# Antibody variants against a Runella DUF2642 protein

The site on this DUF2642 domain-containing protein from Runella poses a problem of mixed chemistry. Acidic, basic and hydrophobic side chains sit close together on a surface made mostly of strands, so a binder has to cover nonpolar groups without leaving the neighbouring charges buried and unpaired.

Target sequence: MGKRLIRVFQAQLSARTSELLNREINVVLKSDQTFFGRCLKIENQLLFLEDQRMHLHTLAFTQIDTVVYDQSATF

Starting antibody Fv: VH: QVQLQQSGPRLVRPSQTLSLTCAISGDSVSNTSRAWNWIRQSPSRGLEWLGYTLYRSRWYNDYAVSVKSRITVNPDTSRNQFTLQLNSVTPEDTALYYCARKIRGTDSEYWGQGTLVTVSS VL: QSALTQPASVSGSPGQSITISCTGTSSDIGRKGAVSWYQQHPDKAPKVLLYYFDIRASGVSSRFSGSKSGNTASLTISGLQAEDQADYHCSSESDDDLYVFGGGTKLTVL

Structure prediction before any mutation:
Amino acid sequence: MGKRLIRVFQAQLSARTSELLNREINVVLKSDQTFFGRCLKIENQLLFLEDQRMHLHTLAFTQIDTVVYDQSATF
Amino acid sequence: QVQLQQSGPRLVRPSQTLSLTCAISGDSVSNTSRAWNWIRQSPSRGLEWLGYTLYRSRWYNDYAVSVKSRITVNPDTSRNQFTLQLNSVTPEDTALYYCARKIRGTDSEYWGQGTLVTVSS
Amino acid sequence: QSALTQPASVSGSPGQSITISCTGTSSDIGRKGAVSWYQQHPDKAPKVLLYYFDIRASGVSSRFSGSKSGNTASLTISGLQAEDQADYHCSSESDDDLYVFGGGTKLTVL
């Protein structure tokens, strides 16, 4: 039942890509802008996110501060 | 296996409303990982996305700017289908109309068989 | 609304590689960064080949690949075969519409 939030900081992204793929995640940018969606692909230090309304976001690792997801959530 | 079966009139007179139905088998219109689209194709304008309906905790719609004032796309969960209603049609709305399913986050797209609609007097 | 620009036609011989361009603006390809490609044989519905840049749809040959530079995306077909003769369409999200399409390119295999 309860939320279990996992944080993946920018420096950890390359090592932890497999846990993010095909999962609904929150991506917090260094600008404080936040995106929520399903992680479709991680390639060449880019994270590809599809939000709940099918809009696509391409986010560079260099723009990302933190990725947060609910470990108990299912997609 | 998923099938999208289209139905609706093939001839519509100018100023009338074009209504098309896309019946779904093998899937649910309320599946939260799907978007249910209408797309048309004509020789003069090519492929044009018209709009969608999708379910994410509630129903969402979005429509192409070019038709936004005249279009409605509605889900029908009891009949497991979705519809296109395009008001005030002109001959420029003559096209081959497709319904299509897009699955969020995957490569699966399914298109209906197409319905050629002619708008003329 | 911005239209995506494709060449009207392209031709090639069996075994060659060909490239089809799709040029948009900063309000679609340039900003969104994602392009999908469709193949359409006569009297058939379009079939997705690549989506979200260069991801091949299930069952699509590795002869099809995609790339993007600035406001221009490209579809490359290597090892051209007769059955590749078809119309090819690109699409992108824009600031205004979830999907906008290119005008289409007719590929002729000589």
């Amino acid at each position: 039942m309860g939320k279990r939030l996992i944080r993946v900081f920018q420096a950890q992204l390359s090592a932890r890509t497999s846990e993010l793929l095909n999962r609904e995640i929150n991506v917090v940018l260094k600008s404080d802008q936040t995106f929520f969606g399903r992680c479709l692909k991680i390639e060449n230090q880019l994270l590809f996110l599809e939000d709940q309304r099918m809009h696509l976001h391409t986010l560079a690792f260099t723009q990302i501060d933190t990725v947060v997801y609910d470990q108990s959530a299912t997609f | 296996q998923v099938q999208l079966q289209q139905s609706g009139p093939r001839l519509v007179r100018p100023s009338q409303t074009l209504s098309l139905t896309c019946a779904i088998s093998g899937d649910s219109v309320s599946n939260t990982s799907r978007a249910w689209n209408w797309i048309r194709q004509s020789p003069s304008r090519g492929l044009e996305w018209l709009g969608y309906t999708l379910y994410r905790s509630r129903w969402y719609n979005d429509y192409a700017v070019s038709v936004k004032s005249r279009i409605t796309v509605n889900p029908d969960t009891s009949r497991n289908q979705f519809t296109l209603q395009l008001n005030s049609v002109t001959p420029e709305d003559t096209a081959l109309y497709y319904c299509a399913r897009k699955i969020r986050g995957t490569d699966s797209e399914y298109w209906g068989q197409g319905t050629l609609v002619t708008v003329s007097s | 609304q911005s239209a995506l620009t494709q060449p009207a036609s392209v031709s090639g011989s069996p075994g060659q590689s060909i490239t089809i361009s799709c040029t948009g603006t900063s309000s679609d390809i340039g900003r969104k960064g994602a392009v999908s490609w469709y193949q359409q044989h006569p009297d058939k519905a379009p079939k997705v080949l690549l989506y979200y840049f260069d991801i091949r749809a299930s069952g699509v040959s590795s002869r099809f690949s995609g790339s993007k530079s600035g406001n221009t995306a490209s579809l490359t077909i290597s090892g051209l075969q007769a059955e590749d003769q078809a119309d090819y369409h690109c699409s992108s999200e824009s600031d205004d519409d979830l999907y906008v399409f290119g005008g289409g390119t007719k590929l002729t295999v000589l």

All structures and binding effects described here are computed, and none of these antibodies has been made or assayed. Numbering runs sequentially along each chain and follows no antibody scheme. Binder residues carry HC or LC, for heavy or light chain, and unprefixed residues belong to the target.

In the starting design, which serves as the first lead, CDR-H2 lies against Q52 and R53, while CDR-H3 meets E24, E50 and M54. CDR-L2 covers L40, K41, F48 and L56, and CDR-L3 reaches M54, H55 and L56.

1. LC G33N, in CDR-L1, ranks lower than the starting design. The glycine has no persistent contact with the target, and the asparagine variant cannot be placed reliably, so contacts do not explain the result. The loop may need glycine's small size or backbone freedom.

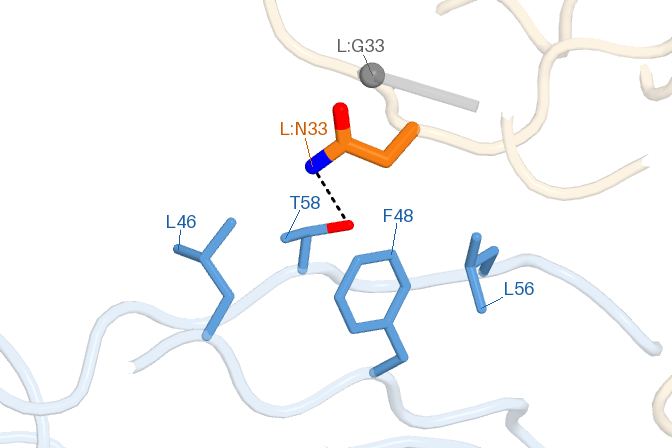
LC G33N is shown near L46, F48, L56 and T58, with the old side chain in gray, the new one in orange and target residues in blue. Here and below, any dashes link polar atoms that lie close in one sampled model; the discussion ignores those that don't recur across predictions.

2. HC R104F, in CDR-H3, is predicted to weaken binding greatly. The arginine forms a salt bridge with E24 and lies against E50, Q52 and M54, though close to the like charge of R38. The variant has no dependable pose. Phenylalanine offers bulk but nothing polar for E24, which is a plausible cause.

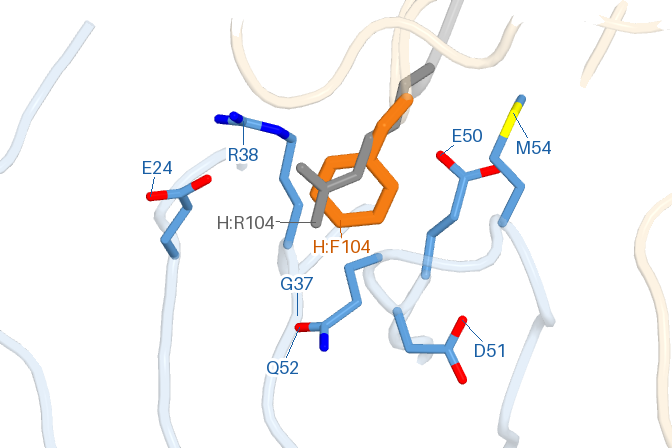
HC R104F is shown with E24, R38, E50, Q52 and M54.

3. HC K102F, also in CDR-H3, leaves the ranking about the same. The lysine rests on M54, which phenylalanine only grazes. Elsewhere, HC R56 gains a salt bridge with E50 while HC R104 loses its own with E24. Such changes may roughly cancel, and the starting design remains the current lead.

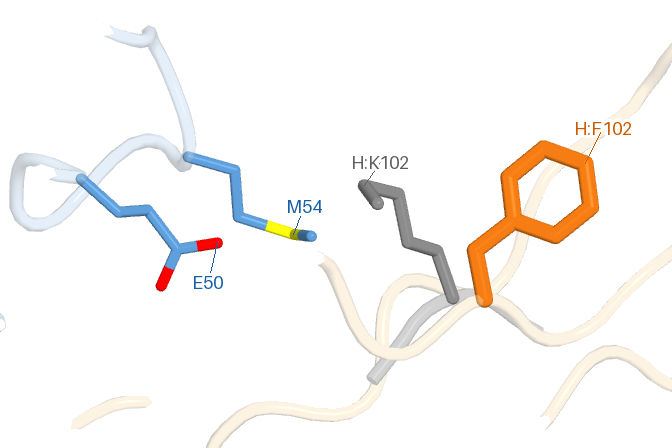
HC K102F is shown beside E50 and M54.

4. With HC Y52N, in CDR-H2, predicted affinity is essentially unchanged. The tyrosine hydrogen-bonds to the backbone of R53, whereas the shorter asparagine finds no regular partner. A new salt bridge from HC D62 to R53 may compensate. The replacement is not kept.

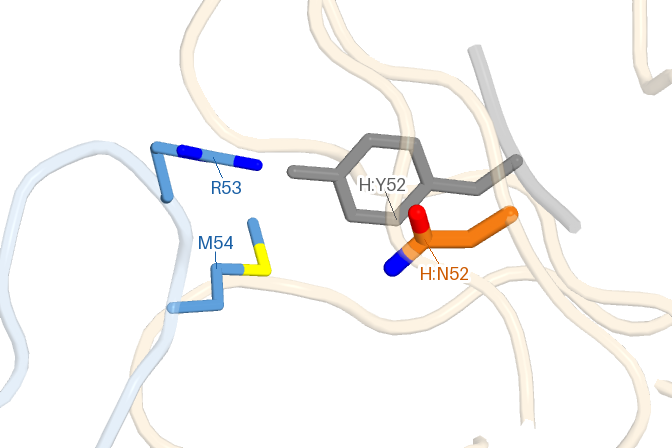
HC Y52N is shown beside R53 and M54.

5. HC R56T/R104E, spanning CDR-H2 and CDR-H3, ranks far lower. In the current lead, HC R56 lies along Q52 and bonds to its backbone, while HC R104 pairs with E24. The variant's binding mode is uncertain. A glutamate facing E24 and E50 would probably be repelled, but the effects of the two replacements cannot be separated.

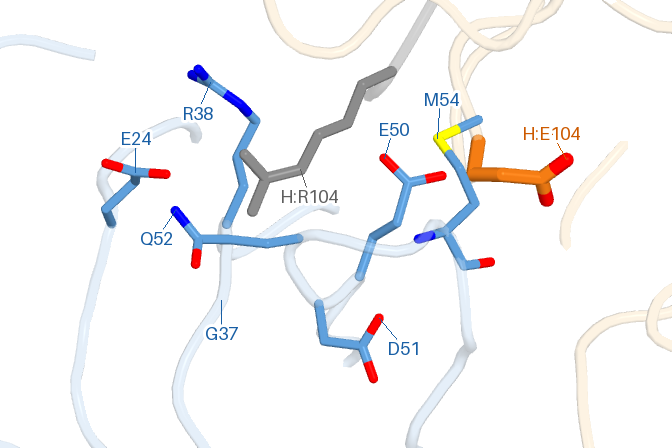
HC R104E is laid onto the earlier design's pose, near E24, R38, E50, Q52 and M54.

6. LC I55K, in CDR-L2, is predicted to bind better, and this design becomes the current lead. Neither isoleucine nor lysine holds a consistent contact with the target. The close approach of HC R104 to R38 disappears, but that occurs in another loop, and the local contacts offer no explanation for the gain.

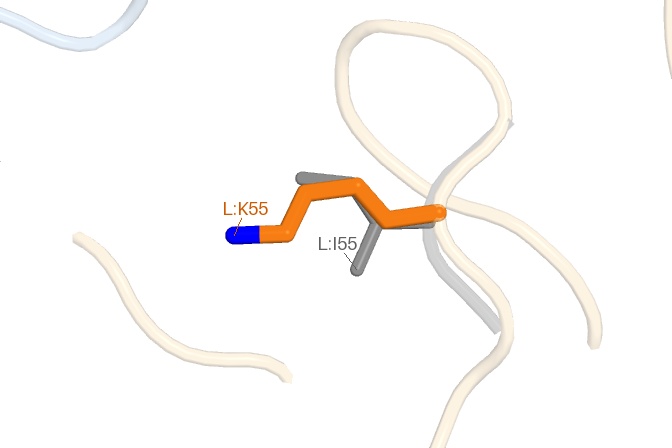
LC I55K is shown with the old binder laid onto the new pose and no target residue near enough to draw.

7. HC K102E is far inferior to the current lead by the score. The lysine only brushes M54, and the glutamate variant yields no trustworthy pose. Since phenylalanine is tolerated here in the starting background, losing the positive charge seems less likely to be the trouble than adding a negative one, perhaps too near E50.

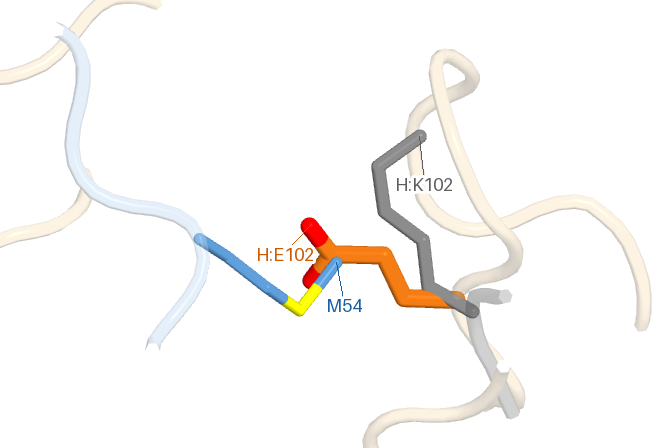
HC K102E is laid onto the earlier design's pose, beside M54.

8. HC S33K/R104Y, in CDR-H1 and CDR-H3, ranks higher, and both replacements carry forward. Where the serine has no stable contact, HC K33 forms a salt bridge with E24. HC Y104 exchanges the arginine's salt bridge for a hydrogen bond to E24, bonds to the R38 backbone, and lies against E24, E50, D51, Q52 and M54. The pair appears to divide the arginine's work between a charge and a polar ring, although neither can be credited alone.

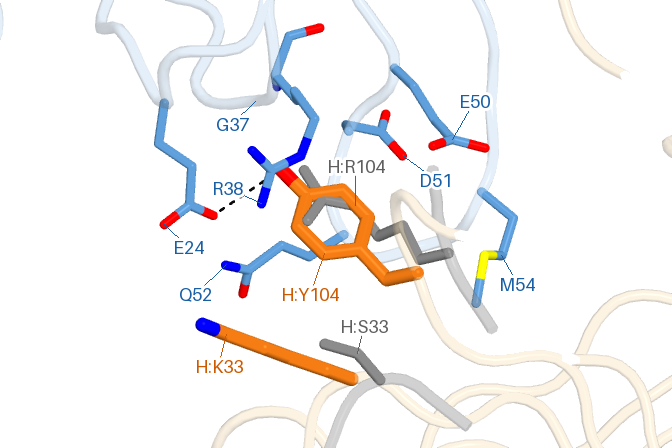
HC S33K/R104Y is shown with E24, R38, E50, D51, Q52 and M54.

9. LC G33N, now made in the current lead, is predicted to bind much worse. Unlike glycine, the asparagine reaches F48, but neighbouring LC K32 loses both its packing against L56 and its hydrogen bond to that residue's backbone. Several contacts form elsewhere without rescuing the design. Losses in two backgrounds suggest that asparagine disturbs the shape of CDR-L1.

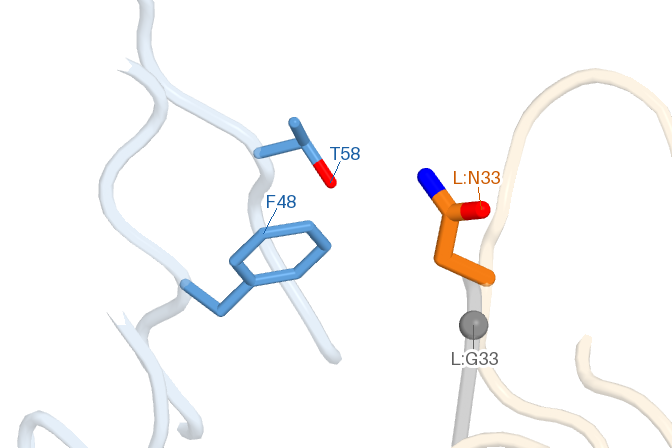
LC G33N is shown near F48 and T58.

10. With LC K55L, predicted affinity increases sharply, and the design takes over as the current lead. The lysine makes only glancing contact with N22, whereas leucine settles against K41. HC K33 also gains contact with F75, and HC Y104 with R38. Leucine may cover the aliphatic stem of K41 without bringing a like charge. The original isoleucine makes no such contact in its own background, so shape probably matters as well as hydrophobicity.

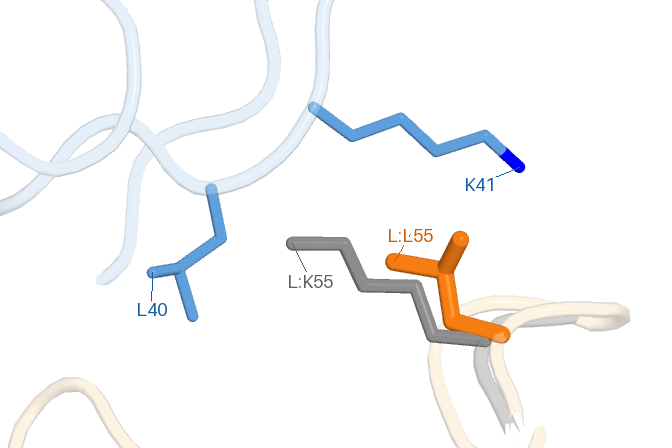
LC K55L is shown near L40 and K41, with the old binder laid onto the new pose.

11. HC Y104Q ranks far lower. The tyrosine hydrogen-bonds to E24 and the R38 backbone while covering a broad patch that includes Q52 and F75. Glutamine instead bonds to the backbones of E50 and D51 and touches E50 and M54, and adjacent HC G105 loses its backbone bond to R38. Hydrogen-bonding capacity alone seems insufficient here.

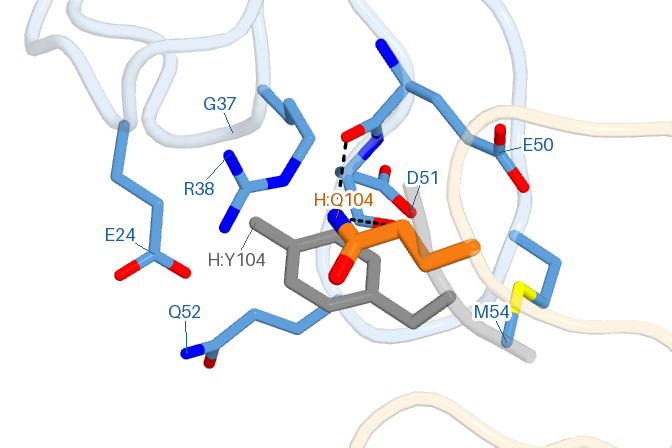
HC Y104Q is shown among E24, R38, E50, D51, Q52 and M54.

12. HC K33E is predicted to weaken binding substantially. In the current lead the lysine leans on F75, while glutamate merely skims M54. HC Y104 also loses F75, and the bond from HC G105 to R38 goes. Because the lysine pairs with E24 in some models, repulsion from that carboxylate is a reasonable inference.

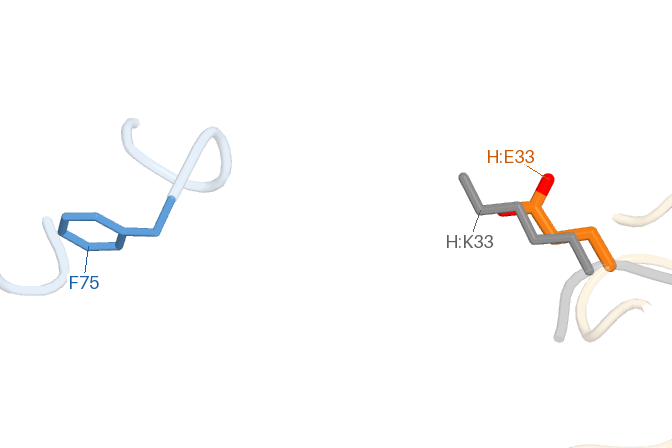
HC K33E is shown beside F75.

13. With HC Y104K, predicted affinity decreases steeply. Lysine lies against E50 and M54 and bonds to the D51 backbone, but it does not reproduce the tyrosine's hydrogen bonds to E24 and the R38 backbone. Nor does it pair with E24 as the original arginine does, which suggests that reach and geometry count for more than positive charge.

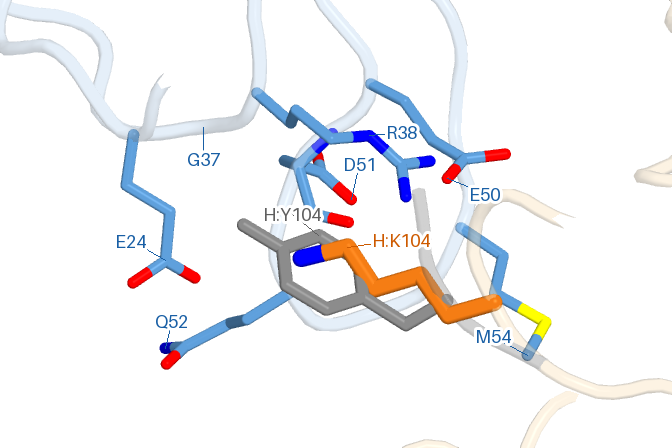
HC Y104K is shown among E24, R38, E50, D51, Q52 and M54.

14. LC Y52I, in CDR-L2, is superior by the score and becomes the current lead. Isoleucine retains the tyrosine's contacts with L40, K41 and L56, along with the hydrogen bond from its own backbone to K41, and it adds F48. The compact, branched side chain appears to fit this largely hydrophobic patch better than the long phenol does.

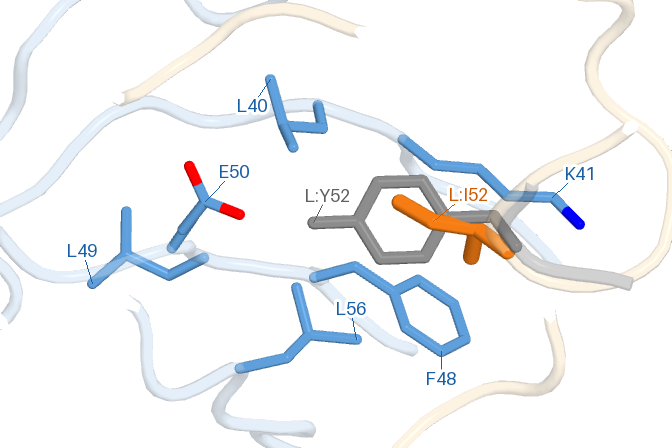
LC Y52I is shown with L40, K41, F48, E50 and L56.

15. HC G105L, in CDR-H3, is predicted to bind far worse. The glycine's backbone hydrogen-bonds to R38 and E50. Leucine gives up those bonds for contact with N22 and L40, and HC Y104 loses its bond to the R38 backbone and its packing against E24 and F75. The added side chain probably pushes the loop out of its close fit.

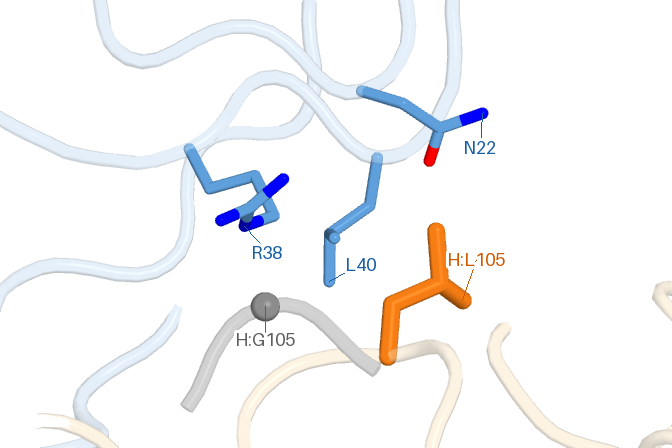
HC G105L is shown near N22, R38 and L40, with the old binder laid onto the new pose.

16. HC G105F ranks far lower than the current lead. Phenylalanine rests against R38 but lacks the glycine's backbone bonds to R38 and E50. HC Y104 again loses its bond to the R38 backbone, and LC I52 parts from L56. Similar losses with an aliphatic and an aromatic residue point to a shortage of room.

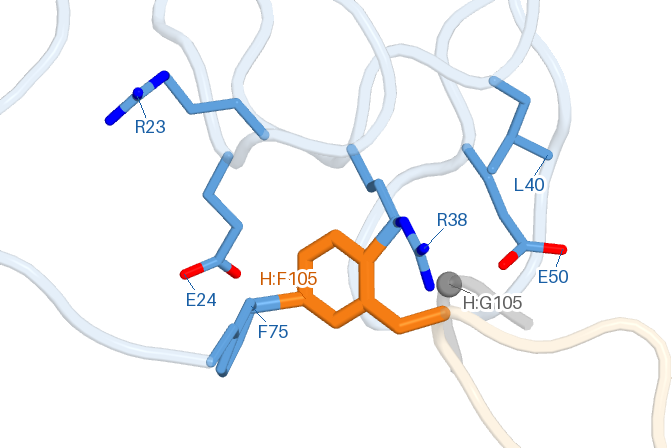
HC G105F is shown with E24, R38, L40, E50 and F75.

The best design overall is design 14, which carries HC S33K/R104Y and LC Y52I/I55L relative to the start. It ranks far higher than the starting design, and its interface is modelled with confidence.

Its sequence: VH: QVQLQQSGPRLVRPSQTLSLTCAISGDSVSNTKRAWNWIRQSPSRGLEWLGYTLYRSRWYNDYAVSVKSRITVNPDTSRNQFTLQLNSVTPEDTALYYCARKIYGTDSEYWGQGTLVTVSS VL: QSALTQPASVSGSPGQSITISCTGTSSDIGRKGAVSWYQQHPDKAPKVLLYIFDLRASGVSSRFSGSKSGNTASLTISGLQAEDQADYHCSSESDDDLYVFGGGTKLTVL

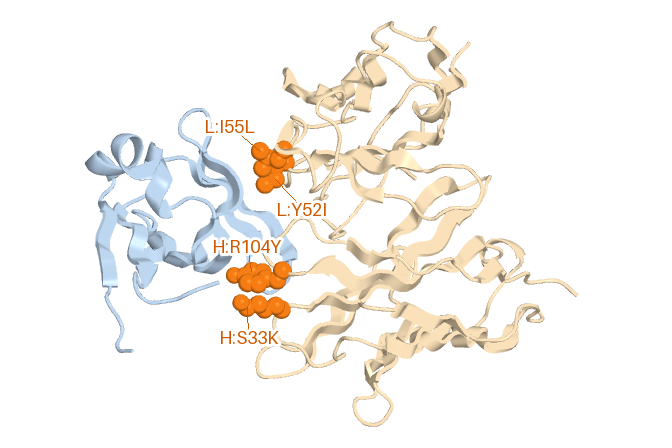
The whole final complex is shown with the target in pale blue, the binder in pale orange and the side chains that differ from the start as orange spheres.

On the charged part of this site, the predictions favor tyrosine at HC 104, where it combines broad packing with hydrogen bonds to E24 and the R38 backbone. Next to it they favor glycine at HC 105, whose backbone bonds to R38 and E50. Lysine at HC 33 is much preferred to glutamate, although its contacts vary between models and its advantage over serine is never isolated.

On the hydrophobic part, they favor medium-sized aliphatic residues: isoleucine at LC 52 against L40, F48 and L56, and leucine at LC 55 against K41, which also forms a salt bridge with LC D54. The rest of the modelled interface surrounds the stretch from Q52 to H55. HC Y52, HC L54, HC R56 and HC Y60 hold Q52 and R53, while HC A35, LC E93 and LC L98 cover M54 and H55. These positions are little explored, though HC 52 tolerates asparagine.

The predictions disfavor glutamate at HC 33 and HC 102, and probably at HC 104, where phenylalanine, glutamine and lysine also fare poorly. They likewise argue against bulk at HC 105 and asparagine at LC 33, where a new side-chain contact comes at the expense of existing backbone hydrogen bonds.